The surface this nanobody covers on PilZ, a type IV pilus assembly protein from Gammaproteobacteria, has two parts: a patch of aromatic side chains around a proline, and a helix with the loop that follows it.

Target sequence: MSDLSIAGQSGIVRFDVPNNRALYEAYMPFIRNGGLFVGQPHLLDKHFDLGAEVFLLLHLKEQDERVTVAGRVAWVSLPGTQRPPGIGIQFAEPDAMQIQQRIETLLAGQLESDRPTHTL

Starting nanobody: QVQLVESGGGLVQVGGSLRLSCVVSGSTFSSASVGWYRQAPGKRREMVADIFPLGATRYAGSVKGRFTISRDNAKKTSYLQMNNVKPEDTGVYYCRLNGPDSYWGQGTQVTVSS

Predicted structure:
Amino acid sequence: MSDLSIAGQSGIVRFDVPNNRALYEAYMPFIRNGGLFVGQPHLLDKHFDLGAEVFLLLHLKEQDERVTVAGRVAWVSLPGTQRPPGIGIQFAEPDAMQIQQRIETLLAGQLESDRPTHTL
Amino acid sequence: QVQLVESGGGLVQVGGSLRLSCVVSGSTFSSASVGWYRQAPGKRREMVADIFPLGATRYAGSVKGRFTISRDNAKKTSYLQMNNVKPEDTGVYYCRLNGPDSYWGQGTQVTVSS
């Protein structure tokens, strides 16, 4: 509990990931350090600056696993674009490699859908 | 400009093997996911395998255990090893770089003869 009371509580982003399909759709392996897109419109009300440091409180619901990941806001997706409204979070060192490895491990195996995957 | 070129397709007998290659130029390959898709006549293009930058792989159930996807970042190349092929594996095989934009190759025909 105390390790989740991170400095700059205004910079905490919670992301509840219901299943591995949602994790795949959010995962952005193609940016430096990797990242997750958090498509939650209410985050736009917080007016995060680009480059702002955040702590991502990630709840992987299928695994009942909670992970805190340091990151930075890398972009903001406004309503009316091709993407859902939300923010993209780039993972920060030192945890970037570990979280990328964990995500790829969870996504490994059998494809869950015959639909093409969408990213950003 | 980004280009993806598939090769290695052709005629293969049922139960045989074939290795497809996808060579990528004009992009940062090592940070991208690569997917292999196939399209049979009259059907939608379907993903059969993909590989993430750190090497994790996923397969469609219809090819798991028979196909192996791999990547060589130094050569900017992904491979699809197709073993124990079946008639339903016939189709045009495409590779895709997965990122903010999609980049697709032109495809390579695989035909499985009985």

All structures and binding changes here come from a computational model's assessment of each interface, not from measurement. Numbering runs sequentially along each chain, with no antibody scheme.

At the start, the binder's CDR2 lies along the helix and loop, while CDR1 and CDR3 meet target F30. Each design changes binder residues in the best sequence so far, which I call the template.

### Design 1: L54→G

L54 in CDR2 rests against target M97, Q100, Q101 and E104, and its backbone hydrogen-bonds to that glutamate. Should L54→G be adopted, the target is predicted to be held more weakly. The model finds no reliable placement for the binder. Glycine probably uncovers the helix surface and loosens the loop.

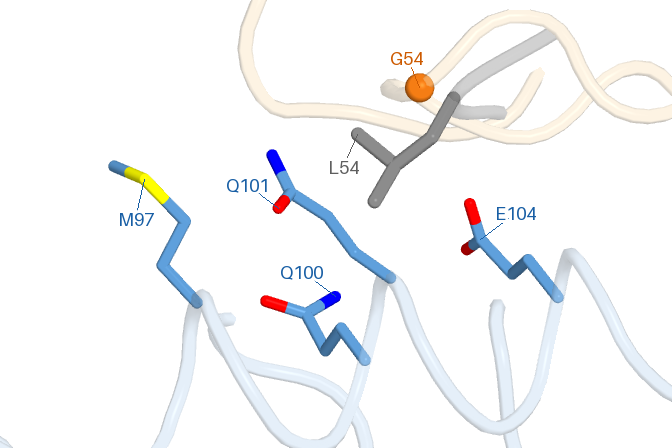
L54→G beside target M97, Q100, Q101 and E104, with the old side chain gray, the new one orange and target residues blue. Only one of the repeated predictions is pictured each time, with dashes for its possible hydrogen bonds; the discussion ignores those that don't recur across predictions.

### Design 2: D50→G

D50 in CDR2 only grazes target Y24. D50→G, when placed in the template, unfavorably shifts predicted binding. The docking becomes uncertain, which so faint a contact doesn't explain; perhaps aspartate helps shape CDR2.

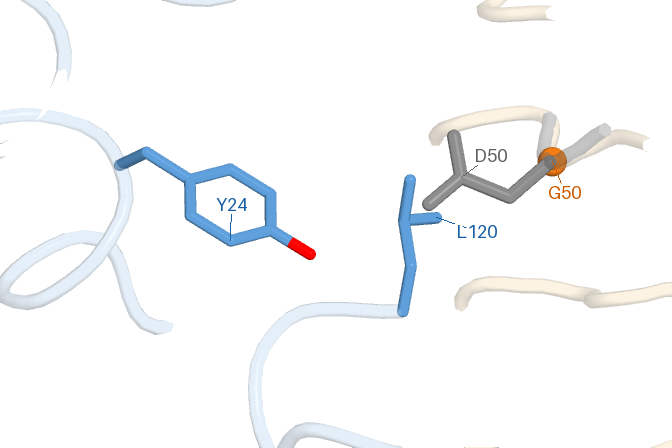
D50→G with target Y24 and L120.

### Design 3: S31→H/P53→A/L54→T/R58→K

S31 in CDR1 touches target F30 and shares a backbone hydrogen bond with it. In CDR2, P53 meets target P29, L54 covers the helix, and R58 lies across target Y24, L107, A108 and L111. If these changes are engineered in, the target is expected to find the binder a looser partner. No dependable complex emerges. Trimming three CDR2 side chains may cost packing, but I can't single one out.

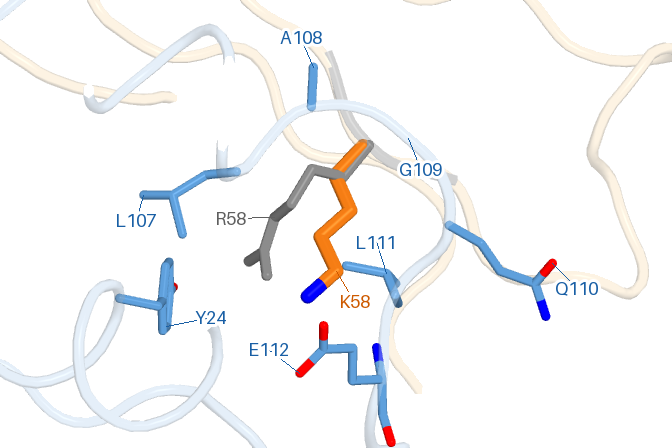
R58→K overlaid on the template's pose, near target Y24, L107, A108 and L111.

### Design 4: F52→I

F52 in CDR2 nestles among target Y24, Y27, E104 and L107. After F52→I, the modelled binder holds on more loosely than the template does. Its position is unresolved. Isoleucine is still hydrophobic, so the site likely favors the reach and flat face of a phenyl ring.

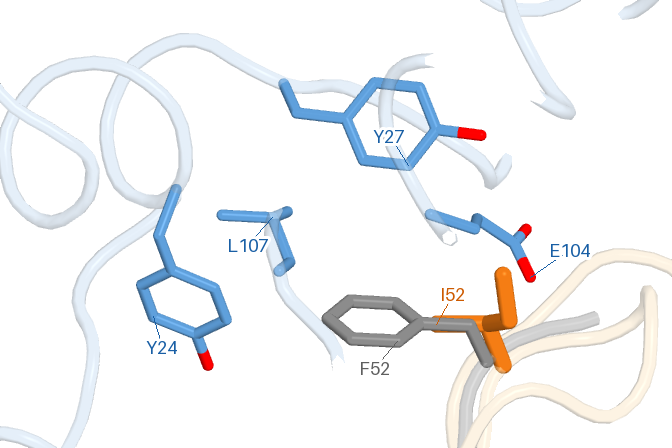
F52→I overlaid on the template's pose, among target Y24, Y27, E104 and L107.

### Design 5: P53→N/T57→G

In CDR2, P53 leans on target P29, and T57 makes a backbone hydrogen bond with target G109. I'd call this pair a predicted loser for binding. There is no trustworthy arrangement to inspect, but both changes free up the backbone and could make CDR2 costlier to order.

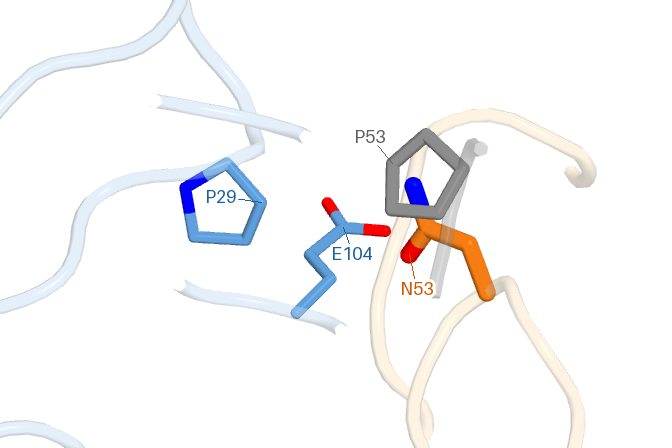
P53→N with target P29 and E104.

### Design 6: P53→H/A56→Y/R58→E/Y59→T

All four are in CDR2. P53 touches target P29, A56 touches target E104, R58 bridges both parts of the site, and Y59 pairs its backbone with target G109 and L111. Should this set be adopted, expect the target to be held more weakly. The model settles on no clear complex. Tyrosine may crowd the helix, or glutamate may be unwelcome near its acidic side chain.

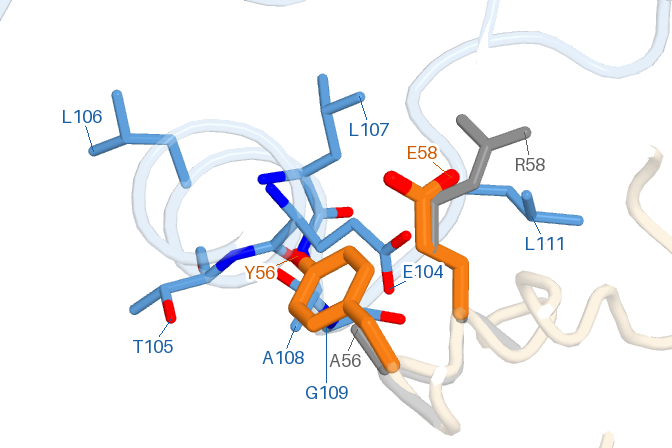
R58→E and A56→Y overlaid on the template's pose, along target E104 to G109 and L111.

### Design 7: S33→I/Y59→F

S33 in CDR1 just brushes target P29, while Y59 in CDR2 bonds through its backbone to target G109 and L111. The pair, when placed in the template, shifts predicted binding very favorably, and this becomes the new template.

I33 now packs against target Y24 and P29. F59 keeps the same backbone bonds, and binder R58 trades target L107 for G109. The likeliest gain is a nonpolar side chain filling space beside two rings, although neither change is tested alone.

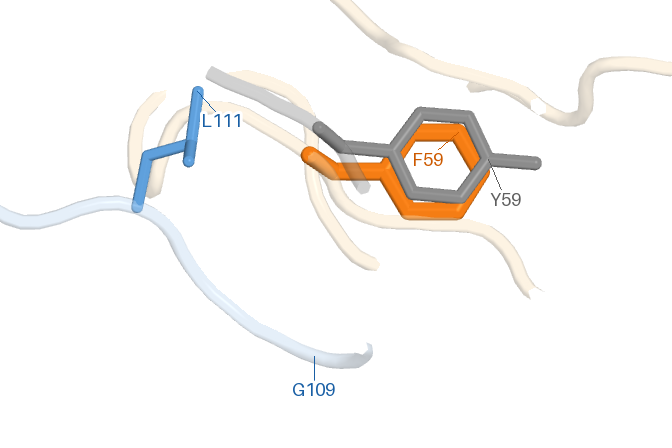
Y59→F with target G109 and L111.

### Design 8: I33→T/G55→R

I33 sits against target Y24 and P29, and G55 in CDR2 skims target E104. If both changes are engineered in, the target is predicted to find this a far looser partner. T33 hardly reaches target P29 and no longer packs against Y24, while R55 still only skims the glutamate. I suspect the smaller, polar threonine gives up hydrophobic contact, with no salt bridge from arginine in return.

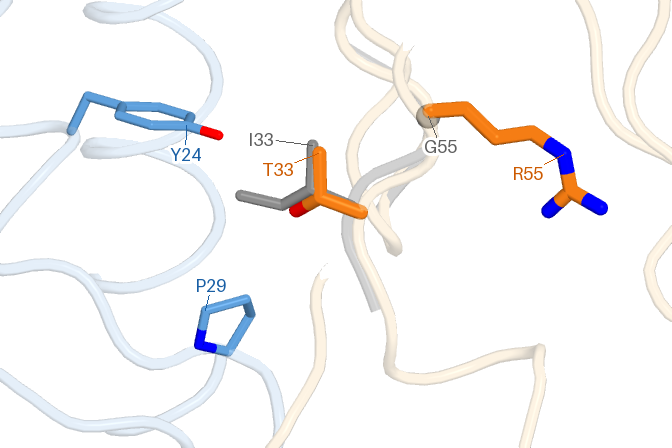
I33→T and G55→R with target Y24 and P29.

### Design 9: F52→L/R58→I

F52 contacts target Y24, Y27, E104 and L107, and R58 contacts target Y24, A108, G109 and L111. After these CDR2 changes, the computed hold is much looser than the template's. The binder can't be placed with confidence. Losing the ring is a plausible cause, as with F52→I, though position 58 may contribute.

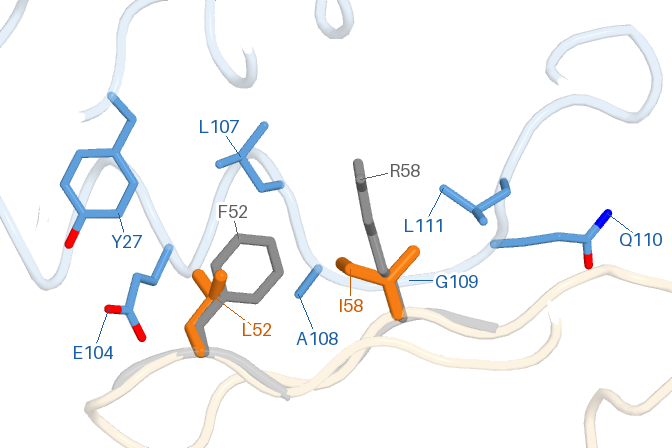
R58→I and F52→L overlaid on the template's pose, near target Y27, E104 and L107 to L111.

### Design 10: S31→G/F52→H/P53→A/R58→H

S31 lightly touches target P29 and F30, P53 rests on that proline, and F52 and R58 both reach target Y24. I'd call this combination a heavy loser for predicted binding. No convincing docking results. Histidine keeps a ring at 52 but is smaller and more polar, and the glycine and alanine may slacken their loops.

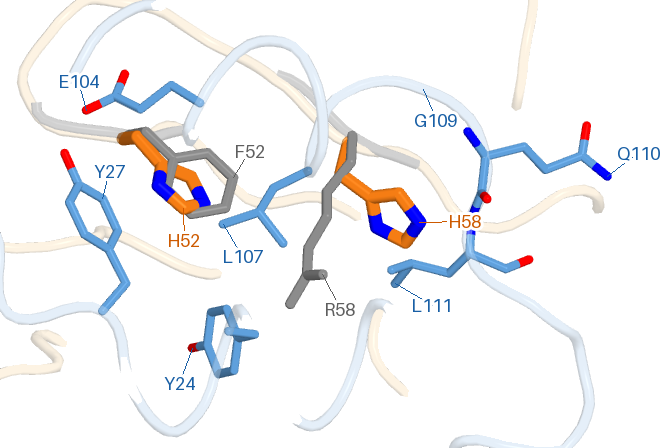
R58→H and F52→H overlaid on the template's pose, near target Y24, Y27, E104, L107 and L111.

### Design 11: I33→Y/R58→Y/R96→Q/N98→L

I33 and R58 both lie against target Y24. In CDR3, R96 hydrogen-bonds to the backbone of target L120, and N98 to target Y24. Should all four be adopted, the target is predicted to be held far more weakly. The geometry is too uncertain to read. Two bulky tyrosines and disturbed CDR3 hydrogen bonds are all possible causes.

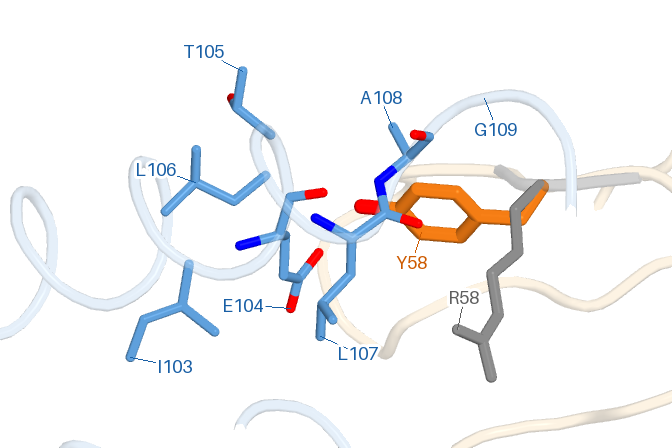
R58→Y overlaid on the template's pose, along target I103 to G109.

### Design 12: F59→H

F59 in CDR2 makes backbone hydrogen bonds with target G109 and L111. F59→H, when placed in the template, leaves predicted binding about where it was, so F59 stays. H59 makes the same bonds, and binder R58 shifts from target G109 back to L107. A main-chain contact presumably cares little which ring is attached.

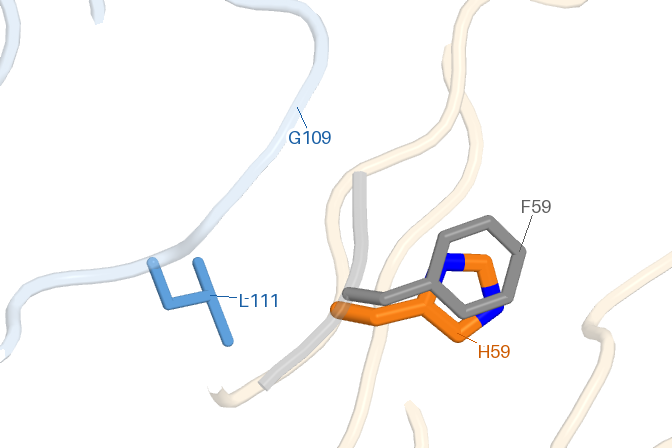
F59→H with target G109 and L111.

### Design 13: D50→M/F52→H/R96→T/S102→I

In CDR2, D50 grazes target Y24 and F52 sits between the tyrosines and the helix. In CDR3, R96 bonds to target L120, and S102 has no lasting contact. If this set is engineered in, the target is expected to find a much looser partner. The model offers no firm placement. Replacing F52 is again suspect, though threonine may also be too short to keep the bond at 96.

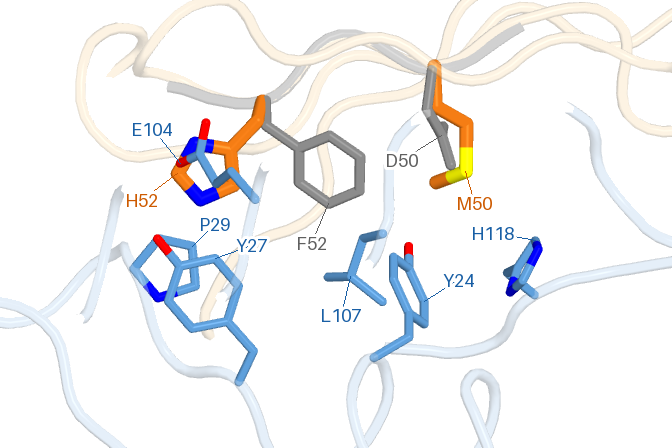
F52→H and D50→M overlaid on the template's pose, near target Y24, Y27, P29, E104 and L107.

### Design 14: N98→R

N98 in CDR3 hydrogen-bonds to target Y24. After N98→R, the binder is predicted to hold on more tightly than the template does, and the change is carried forward.

R98 lies against target Y24 and hydrogen-bonds to the backbone of target Y24, E25 and Y27. A helix gives way to a loop here, which typically leaves carbonyl oxygens exposed. Arginine's reach and multiple donors seem well suited to them.

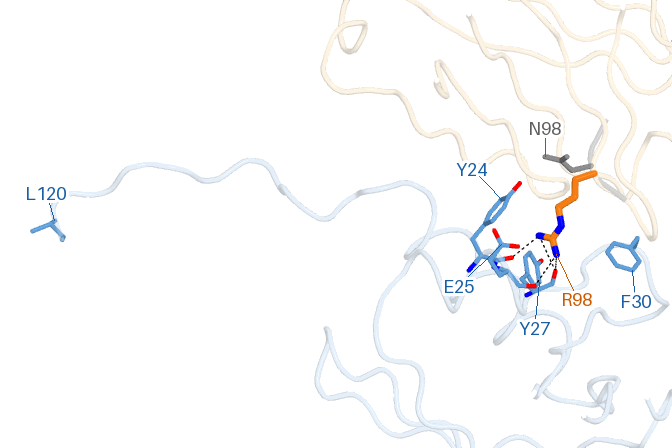
N98→R with target Y24, E25, Y27, F30 and L120.

### Design 15: F52→R

In this template, F52 presses on target Y24, E104 and L107. I'd call F52→R a big predicted loser for binding. No reliable complex forms in the model. Any attraction to target E104 apparently fails to repay putting a flexible, charged side chain in a largely nonpolar spot.

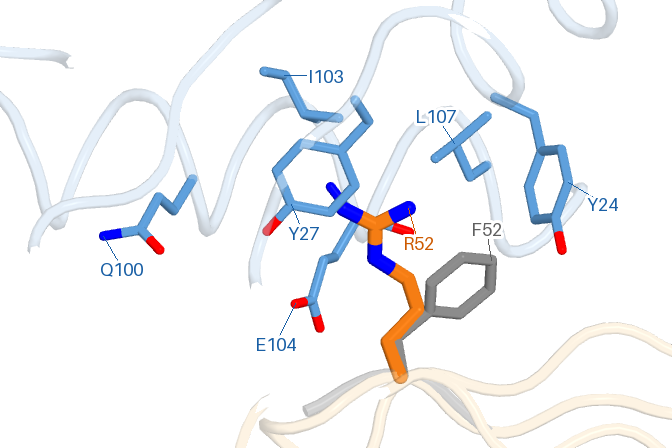
F52→R overlaid on the template's pose, among target Y24, Y27, E104 and L107.

### Design 16: S31→Y/R58→K

S31 in CDR1 brushes target P29 and F30, and R58 in CDR2 rests on target Y24 and A108. The pair, when placed in the template, shifts computed binding very unfavorably. The binder's orientation is left in doubt. Tyrosine may be too large at 31, or lysine may pack poorly at 58; this design can't separate them.

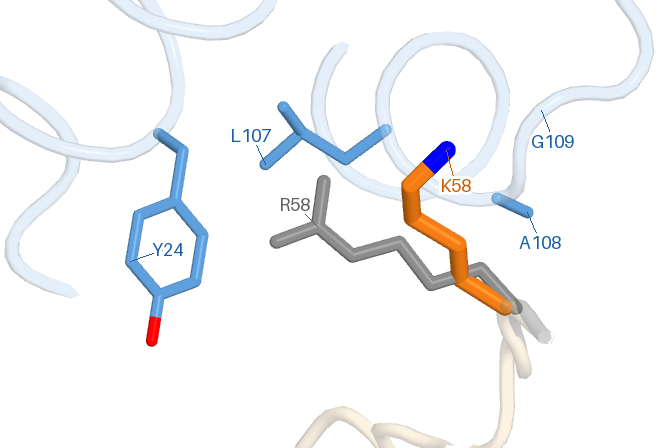
R58→K overlaid on the template's pose, near target Y24 and L107 to G109.

### Design 17: T28→I/T57→A/F59→Y/R98→N

T28 in CDR1 and F59 in CDR2 have no persistent contact in this template. T57 skims target A108, and R98 bonds to the backbone of target Y24, E25 and Y27. Should these changes be adopted, expect the target to be held far more weakly.

N98 is left with a hydrogen bond to target Y24, and I28 stays out of contact. A57 bonds to the backbone of target G109, and Y59 to that of G109 and L111. Binder F52 and R58 regain target Y27 and L107, respectively. These additions evidently don't compensate, and given design 14, losing R98 is the likeliest cause.

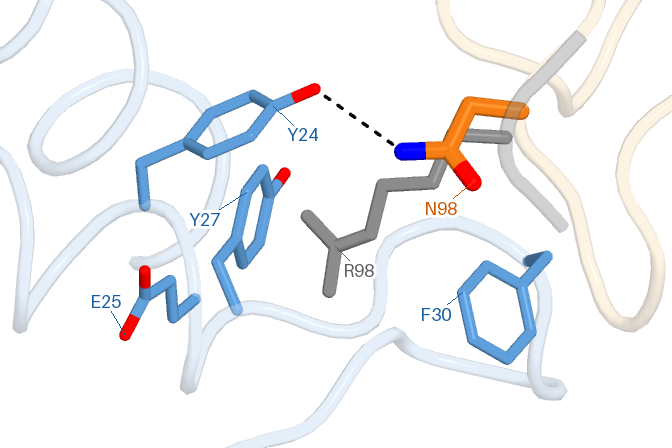
R98→N with target Y24, E25, Y27 and F30.

### Design 18: I33→F

I33 in CDR1 fits against target Y24 and P29. If I33→F is engineered in, the target is predicted to find the binder a far looser partner.

F33 adds target Y27 and F30 to those contacts, and binder F52 and R58 pick up target Y27 and L107, respectively. However, R98 loses its packing against target Y24 and its bonds to the Y24 and Y27 backbone. The larger ring seems to displace a more valuable interaction.

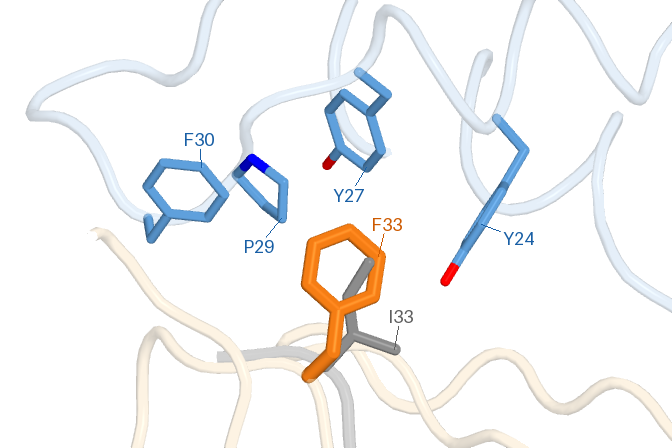
I33→F with target Y24, Y27, P29 and F30.

### Design 19: S31→T/R58→G/G99→A/S102→I

S31 grazes target P29 and F30, and R58 lies on target Y24 and A108. In CDR3, G99 skims target F30 and S102 has no stable contact. After these changes, the modelled binder holds on more tightly than the template does, and all four are kept.

The new residues make only glancing contacts: T31 with target P29 and F30, G58 with target A108 and G109, A99 with target F30, and I102 with target Y24. The binder shifts, however. Its framework M47 now meets target G109, while D50 packs against target A108 and hydrogen-bonds to the G109 backbone. Removing the long arginine may let that loop settle closer, but the credit belongs to the set.

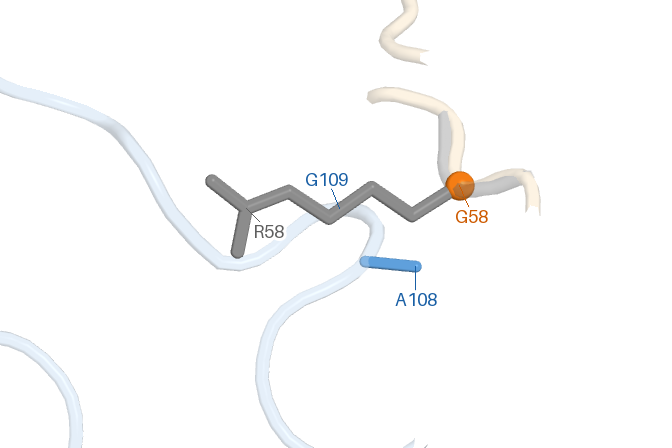
R58→G with target A108 and G109, the previous binder overlaid on the new pose.

### The resulting nanobody

Design 19 is the best overall, with a confidently modelled interface and far better predicted binding than the start. It carries S31→T/S33→I/R58→G/Y59→F/N98→R/G99→A/S102→I.

Final sequence: QVQLVESGGGLVQVGGSLRLSCVVSGSTFSTAIVGWYRQAPGKRREMVADIFPLGATGFAGSVKGRFTISRDNAKKTSYLQMNNVKPEDTGVYYCRLRAPDIYWGQGTQVTVSS

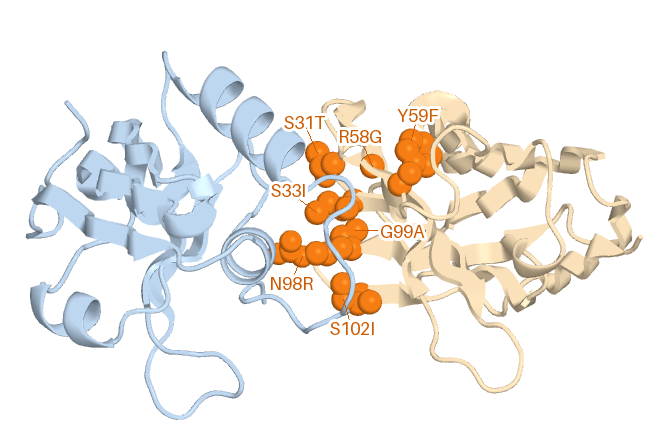
The whole final complex, with the target pale blue, the binder pale orange and side chains that differ from the start as orange spheres.

### What this target wants

On the aromatic patch, the predictions favor a medium-sized hydrophobic residue at binder position 33, with isoleucine fitting target Y24 and P29. They also favor a long hydrogen-bond donor at 98, where arginine reaches the backbone of target Y24 and Y27. Around these, P53 rests on target P29, R96 bonds to target Y24, P100 meets target F30 and T119, and framework W104 touches target D114.

Along the helix, they favor phenylalanine at 52 against target E104, L107 and A108, and leucine at 54 across target M97, Q100, Q101 and E104. Aspartate at 50 is worth keeping, and ends up bonded to the target's loop. Position 59 accepts either phenylalanine or histidine, and 58 can be glycine, at least alongside the changes that accompany it.

The predictions argue against replacing F52, cutting 50 or 54 down to glycine, or putting a large ring at 33. Extra contacts are likely a poor trade when they cost R98 its bonds to the target's backbone.